# Side-chain substitutions in a minibinder against a bacterial DUF4440 domain-containing protein

The target is a bacterial DUF4440 domain-containing protein.

Target sequence: MKKTFKAILILGLCICSCKKSLTSSNQNLITNDSLQLVELILDREQAMIKKDVDLVMSQFSDDATWINSQGYLFEGKRELGKFHSMFFENDSLNYYYEIGIPKIRFLDHNSALAYYSWKMFWIKKENPADTTFKEIGLMTLNAQKEKGKWQWTAITNQHTPWFFNEVKPVQIE

Starting binder sequence: MKLDKKYWAHVYRIKVPTPDDPDDYVTVYVPVTFPDGTDLAEVEKKVKKQLKEVAKEVREELAAK

Co-folded model of the target and the binder:
């Protein structure tokens, strides 16, 4: 596939109770919200590809928090903006970026968690055909709807490392 | 206002080839909502069937142009 994601339909479906499609229900409202959140996720993917700091930052609430893949916590739009600007302005490396298929869990009609994997292929700007490094991760995003608008309020971006036999999680006895 | 239960949206992606260029596709994202506790095997079965119909309808719309 050589085309970008721009040729796009987003079509909502519901599974549990399709017998009364004209009846207003919580599931119909959730389906509409899922369309909006999928659009936000796809817009963020494009912003990462285009290195568009303004688009990335437009999706955060003012007090949003971000934990990056190295475990550093950033608080508020000022710190998030600085991090994303520095991340996009790498002098020697560029990247190819793509995401996996998202899943969304609605905790309430104004509160949701979104999950999607991401894959990044780092390349040298001087030799773009040469992939230097590959990494995979998982985004967990907390979203809140306020005045009809969904925003990301807390994000954890974790590396999805290849598990080695000698690397074990901390265990609680 | 609270929901009566929690809901999932599992998103599916299908690529429908355009009639003019076999290397060109329309990408369709389909968020599918269901309440928490729904049998996931039944969701997957119904989604698989419905996605085939969505792909068929999109192909027919593209060919009509």
């Amino acid at each position: 596939m050589k085309k970008t994601f721009k040729a796009i339909l987003i079509l909502g479906l519901c599974i549990c109770s399709c017998k009364k499609s004209l009846t207003s229900s919580n599931q119909n409202l959730i389906t509409n919200d899922s369309l909006q959140l999928v659009e936000l996720i796809l817009d963020r993917e494009q912003a990462m590809i285009k290195k568009d700091v303004d688009l990335v930052m437009s999706q955060f609430s003012d007090d949003a928090t971000w934990i990056n893949s190295q475990g550093y916590l950033f608080e508020g739009k000022r710190e998030l903006g600085k991090f994303h600007s520095m991340f996009f302005e790498n002098d020697s490396l560029n990247y190819y970026y793509e995401i996996g298929i998202p899943k969304i869990r609605f905790l309430d009609h104004n509160s949701a968690l979104a999950y999607y994997s991401w894959k990044m292929f780092w390349i040298k700007k001087e030799n773009p055909a040469d992939t230097t490094f590959k990494e995979i991760g998982l985004m967990t995003l907390n979203a809140q709807k306020e005045k009809g608008k969904w925003q990301w309020t807390a994000i954890t971006n974790q590396h999805t490392p290849w598990f080695f036999n000698e690397v074990k999680p901390v265990q609680i006895e | 206002m609270k929901l009566d239960k929690k809901y999932w949206a599992h998103v599916y992606r299908i690529k429908v080839p355009t009639p003019d260029d076999p290397d060109d596709y329309v990408t369709v994202y389909v968020p599918v909502t269901f309440p928490d506790g729904t049998d996931l095997a039944e969701v997957e079965k119904k989604v698989k069937k419905q996605l085939k119909e969505v792909a068929k309808e999109v192909r027919e719309e593209l060919a009509a142009k």

All structures and binding effects here are computed predictions, not measurements.

## Trial 1: Y7->E/T33->V/V43->I

With Y7->E/T33->V/V43->I, predicted affinity falls sharply. In the starting design, the first parent, binder Y7 (first strand) and T33 (second strand) both meet target helix residues Q27 and I30, while binder helix residue V43 touches target I15. The variant cannot be placed reliably, so a penalty for charge beside nonpolar I30 is only a guess.

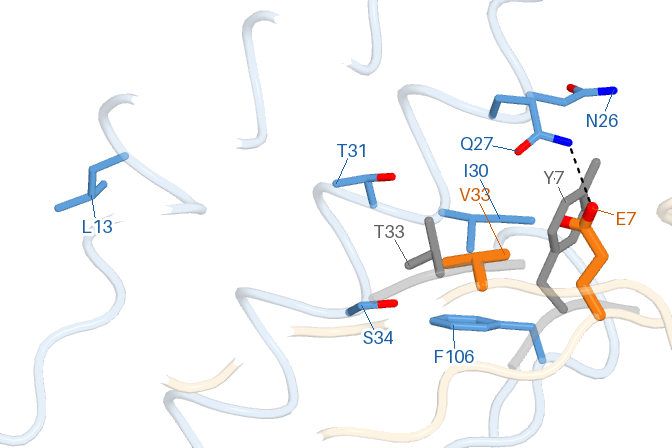
T33->V and Y7->E near target Q27, I30 and F106, with old side chains gray, new ones orange and target residues blue. Dashes in these pictures mark polar contacts in a single prediction; a bond that most other predictions lack is treated as absent in the text.

## Trial 2: P31->V/T33->I

P31->V/T33->I is predicted to be neutral, and the parent stays. In the binder's second strand, V31 keeps target V38 but leaves I10, G12 and L35, and its backbone pairs with target L11 instead of L13. Binder I33 holds target I30 but loses T31. New packing elsewhere, including binder W8 against target Y115, may compensate.

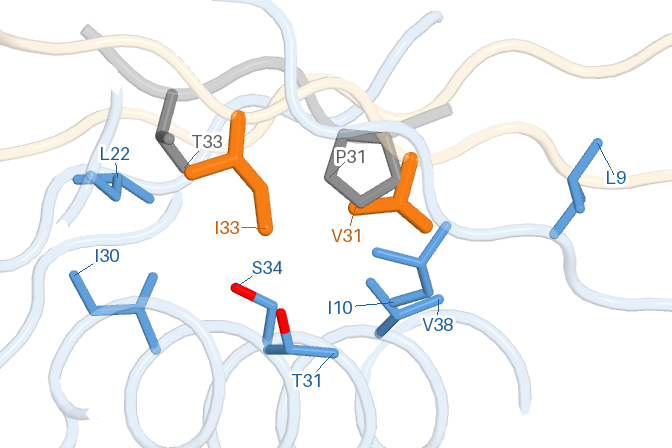
T33->I and P31->V with target I10, I30, T31 and V38.

## Trial 3: Y7->Q/D24->S

The Y7->Q/D24->S variant is predicted to bind more weakly. Binder Q7 keeps target I30 and hydrogen-bonds to Q27, but no longer reaches N26. Binder loop residue 24, previously free, only grazes target K2. The missing aromatic surface is a plausible cause, though the substitutions are not separated.

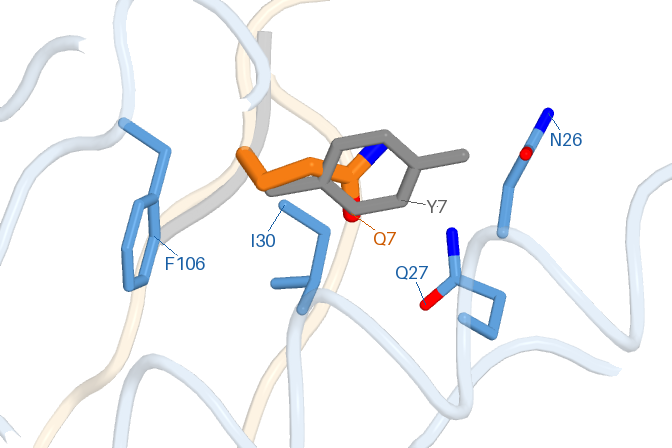
Y7->Q beside target N26, Q27, I30 and F106.

## Trial 4: M1->G/T33->V

Predicted affinity rises with M1->G/T33->V, which becomes the parent. At the binder's N-terminus, G1 replaces methionine's packing against target H109 with a backbone hydrogen bond. Binder V33 gives up threonine's hydrogen bonds and lies against target Q27, I30 and T31. A methyl in place of a hydroxyl may suit this helix face, although either substitution could contribute.

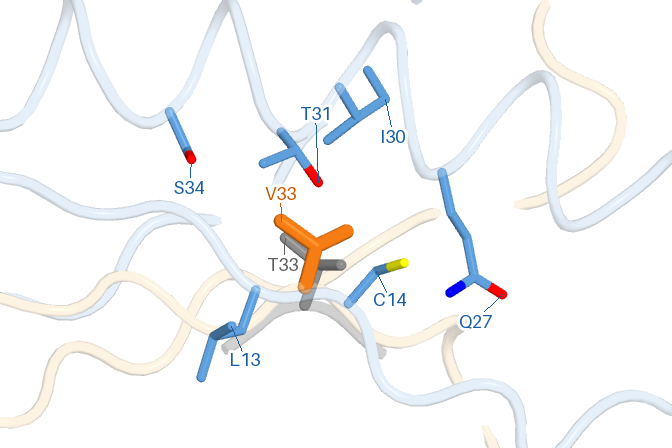
T33->V beside target L13, Q27, I30 and T31.

## Trial 5: V33->T/V47->A

The modelled interaction gets weaker with V33->T/V47->A. The binder moves, and its restored threonine touches target I30 without reaching Q27 or T31. Binder helix position 47 makes no lasting contact as either residue, which suggests that the cost arises at position 33.

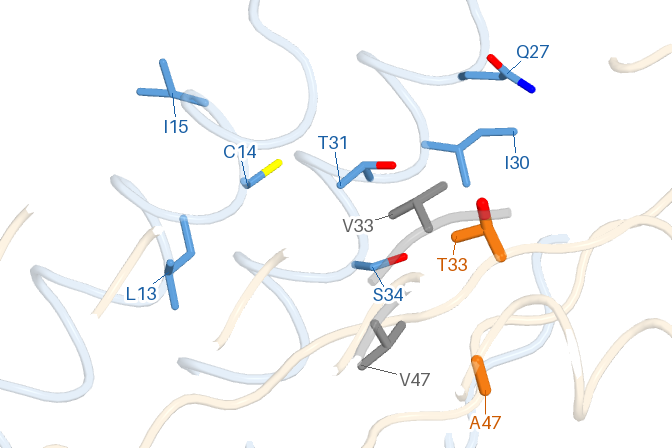
V33->T and V47->A with target I15, Q27, I30 and T31.

## Trial 6: Y7->Q/F34->T/Q50->R

Y7->Q/F34->T/Q50->R is predicted to be strongly deleterious. Binder Q7 retains its backbone pairing with target F106 but loses N26 and Q27. Binder strand position 34 and helix position 50 lose faint contacts around target L13 to I15, and the binder shifts. Removing aromatic side chains may harm both the interface and the binder's own fold.

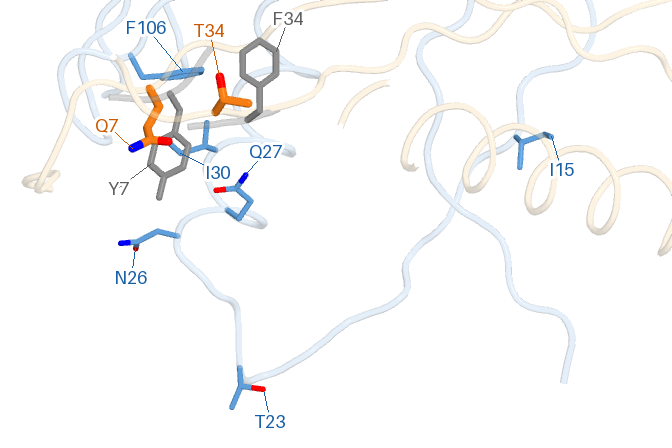
Y7->Q and F34->T near target I15, N26, Q27 and I30.

## Trial 7: K5->R/W8->F/Y29->D

Predicted affinity falls with K5->R/W8->F/Y29->D. Binder W8 rests on target strand residues I104 and R105, which the smaller F8 only skims. In the binder's second strand, D29 loses tyrosine's packing against target L42 and backbone pairing with L9; a carboxylate probably suits this nonpolar patch poorly. Binder loop position 5 loses only a marginal contact with target T23.

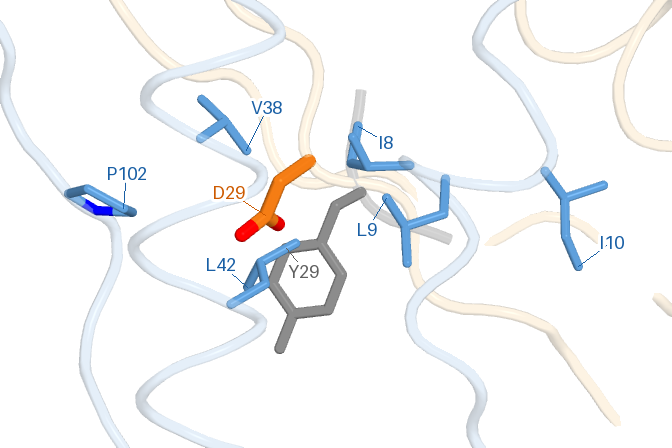
Y29->D among target I8, V38, L42 and P102.

## Trial 8: H10->T/V47->M

The H10->T/V47->M variant is predicted to bind far more weakly. In the parent's first strand, H10 lies against target K103, while binder V47 has no stable target partner. No dependable model of the new complex emerges, so contacts cannot explain the drop.

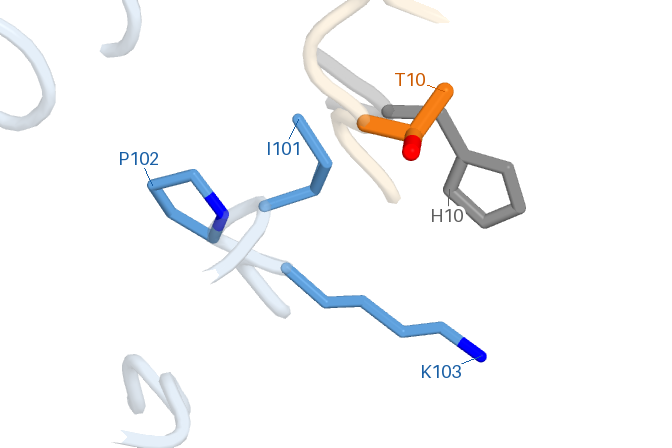
H10->T beside target I101, P102 and K103.

## Trial 9: G1->M/D36->E

G1->M/D36->E leaves predicted affinity essentially unchanged and is not carried forward. With methionine restored, binder residues 1 and 2 lose their backbone hydrogen bonds to target H109 and D108. Binder loop residue E36 preserves aspartate's salt bridge to target R105. Both substitutions may be harmless, or their effects may cancel.

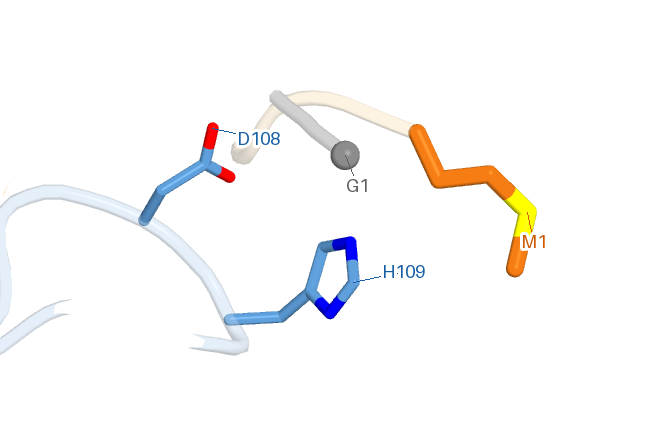
G1->M beside target D108 and H109.

## Trial 10: L3->F/V33->I

L3->F/V33->I is predicted to be deleterious. In the binder's N-terminal loop, F3 lies along target F106 to H109 but loses leucine's contact with I30 and backbone hydrogen bond to D108. Binder I33 keeps target I30 and T31 but not Q27. The binder repositions, perhaps to accommodate the larger side chains.

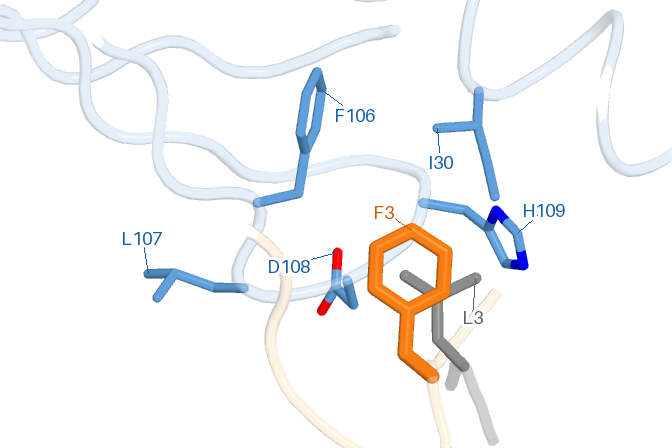
L3->F among target I30, F106, D108 and H109.

## Trial 11: K6->P/V11->I/K65->Q

The K6->P/V11->I/K65->Q variant is predicted to bind more tightly and becomes the parent. In the binder's first strand, the longer I11 keeps target I101 and P102 and also reaches V38. Binder P6 touches target R105 as well as L107 and may stiffen its loop, while C-terminal Q65 loses a glancing contact with target F5.

As the binder resettles, its Y29 also meets target V38 and its K46 hydrogen-bonds to target Q27. Fuller nonpolar packing is a reasonable explanation, but no single substitution can take the credit.

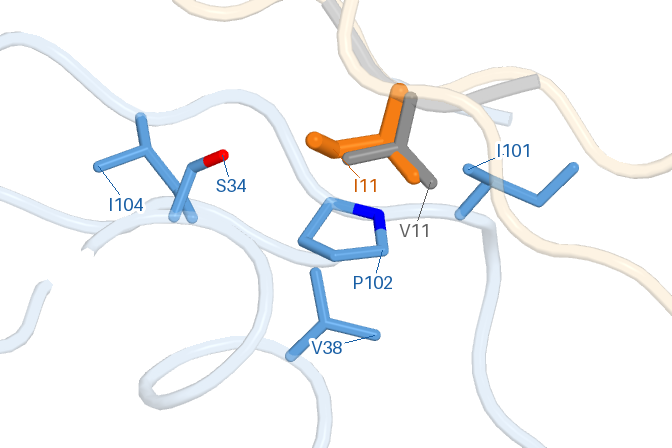
V11->I among target V38, I101, P102 and I104.

## Trial 12: D36->E/V47->A

The modelled interaction gets stronger with D36->E/V47->A, and both substitutions pass into the parent. Binder residue 36 forms a salt bridge with target R105 before and after, and binder residue 47 stays off the interface, so the contacts do not explain the gain. Each substitution appeared earlier in a variant that did not improve, a reminder to judge substitutions in context.

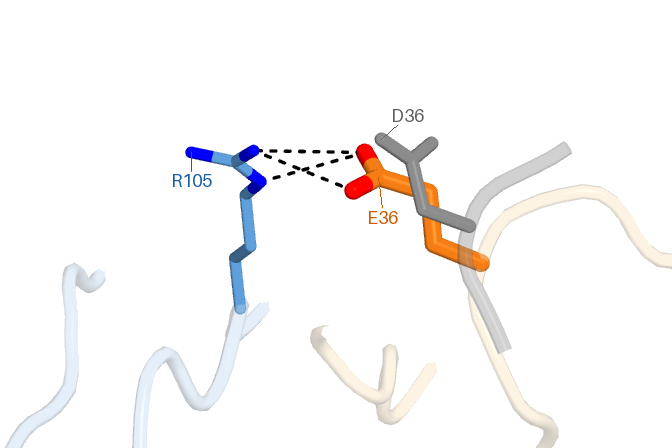
D36->E beside target R105.

## Trial 13: L3->P/I11->T

Predicted affinity falls steeply with L3->P/I11->T. Binder P3 keeps only target H109, losing I30, F106 and D108; proline has less reach than leucine and no backbone NH to donate. The more polar binder T11 gains backbone pairing with target P102 but loses I101. The binder shifts, plausibly because both nonpolar anchors are loosened.

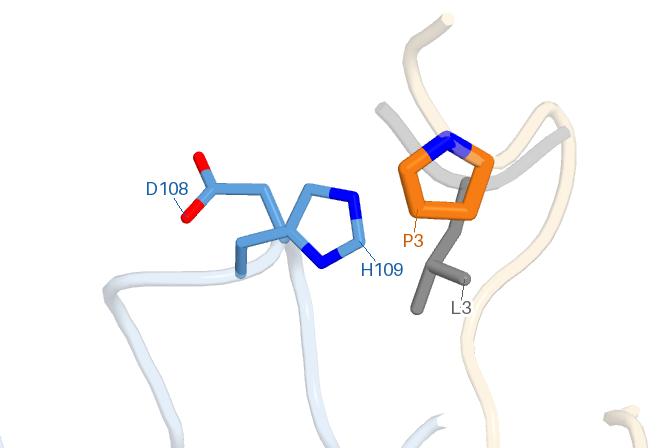
L3->P near target D108 and H109, with the old binder overlaid on the new pose.

## Trial 14: V28->F/V33->K

V28->F/V33->K is predicted to be highly deleterious. In the parent's second strand, V28 just brushes target A7, while V33 sits against target Q27, I30 and T31. The variant has no trustworthy placement. A long, charged lysine may not fit valine's site, or phenylalanine may disturb the binder's fold.

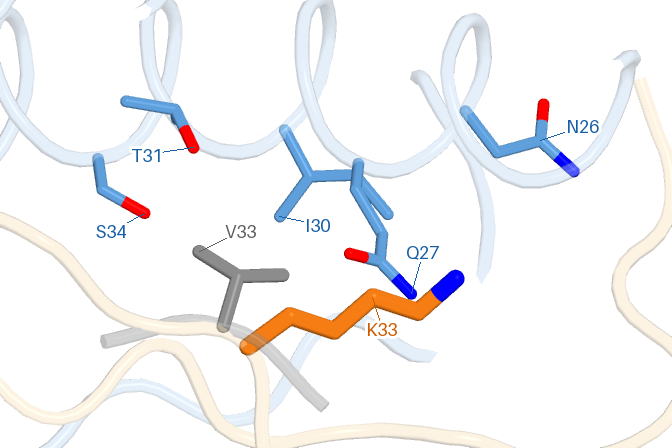
V33->K near target Q27, I30 and T31, with the variant overlaid on the parent's pose.

## Trial 15: L3->I/A9->T

With L3->I/A9->T, the modelled interaction gets much weaker. Binder I3 touches target L107 and D108 but loses I30, F106, H109 and the hydrogen bond to D108. In the binder's first strand, T9 stays paired with target I104 and hydrogen-bonds to target S34, which binder P31 no longer touches. Both substitutions add branching next to the backbone, which may fit these sites poorly.

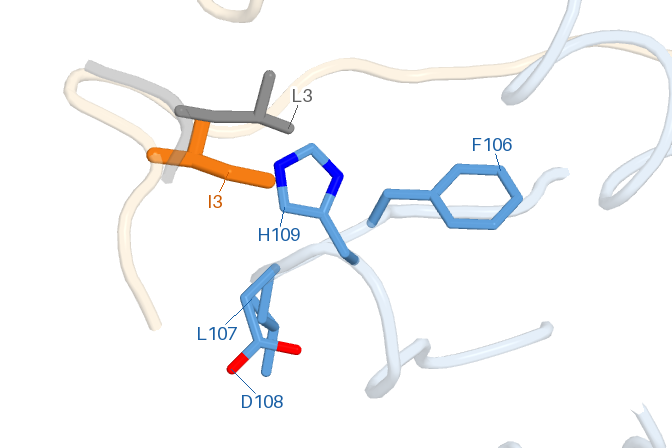
L3->I near target F106 to H109, with the old binder overlaid on the new pose.

## Trial 16: L40->E/V43->I/K49->A

L40->E/V43->I/K49->A is predicted to be neutral, so the parent is retained. These binder helix positions have no persistent target contact before or after, which probably explains their tolerance of altered charge. Binder L3 and Y7 pick up target N26 without evident benefit.

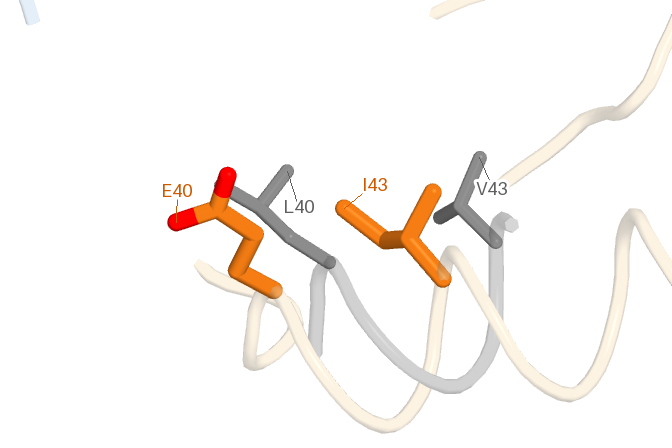
L40->E and V43->I, with no target residue near enough to draw.

## Trial 17: G1->M/K2->D/V43->L

The G1->M/K2->D/V43->L variant is predicted to bind more weakly. Binder M1 still hydrogen-bonds through its backbone to target H109, but binder D2 loses lysine's backbone bond to target D108. Repulsion between the neighbouring aspartates is one possible cause. Binder helix position 43 remains off the interface.

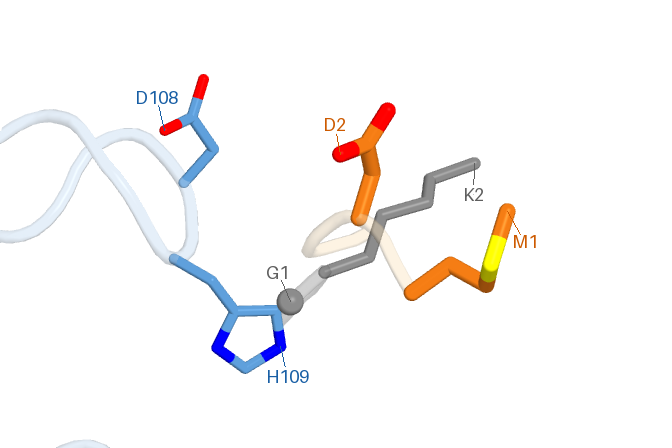
K2->D and G1->M beside target D108 and H109.

## What this target wants from a binder

The best design comes from trial 12. It carries M1->G/K6->P/V11->I/T33->V/D36->E/V47->A/K65->Q, has a confidently modelled interface, and is predicted to bind far more tightly than the start.

Final binder sequence: GKLDKPYWAHIYRIKVPTPDDPDDYVTVYVPVVFPEGTDLAEVEKKAKKQLKEVAKEVREELAAQ

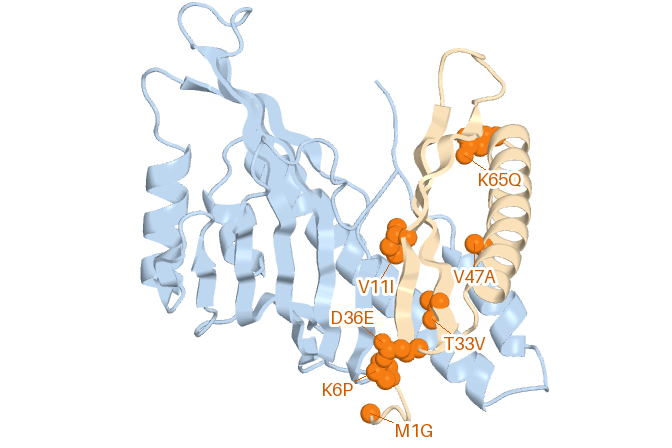
The final complex, with the target pale blue, the binder pale orange and side chains that differ from the start as orange spheres.

The predictions favor a binder strand that pairs with the target's strand, joining binder Y7 and A9 to target F106 and I104 through the backbone. Side-chain preferences are inferences, since every trial combines substitutions. Along this binder strand they point to tyrosine at 7, tryptophan at 8, a small residue at 9, histidine at 10, and isoleucine at 11 against target V38, I101 and P102.

Around target I30, the models favor aliphatic side chains of particular shapes: leucine at binder position 3 and valine at 33. They also retain binder Y29 against target V38 and L42, and an acidic binder residue at 36 facing target R105. Glycine at binder position 1 and proline at 6 accompany predicted gains.

The predictions disfavor charge at binder positions 7, 29 and 33, an acid beside target D108, smaller replacements for the interface aromatics, and even similar hydrophobic substitutes for binder L3. Binder helix positions 40, 43 and 49, which lack stable target contacts in the final design, appear to leave more room for change.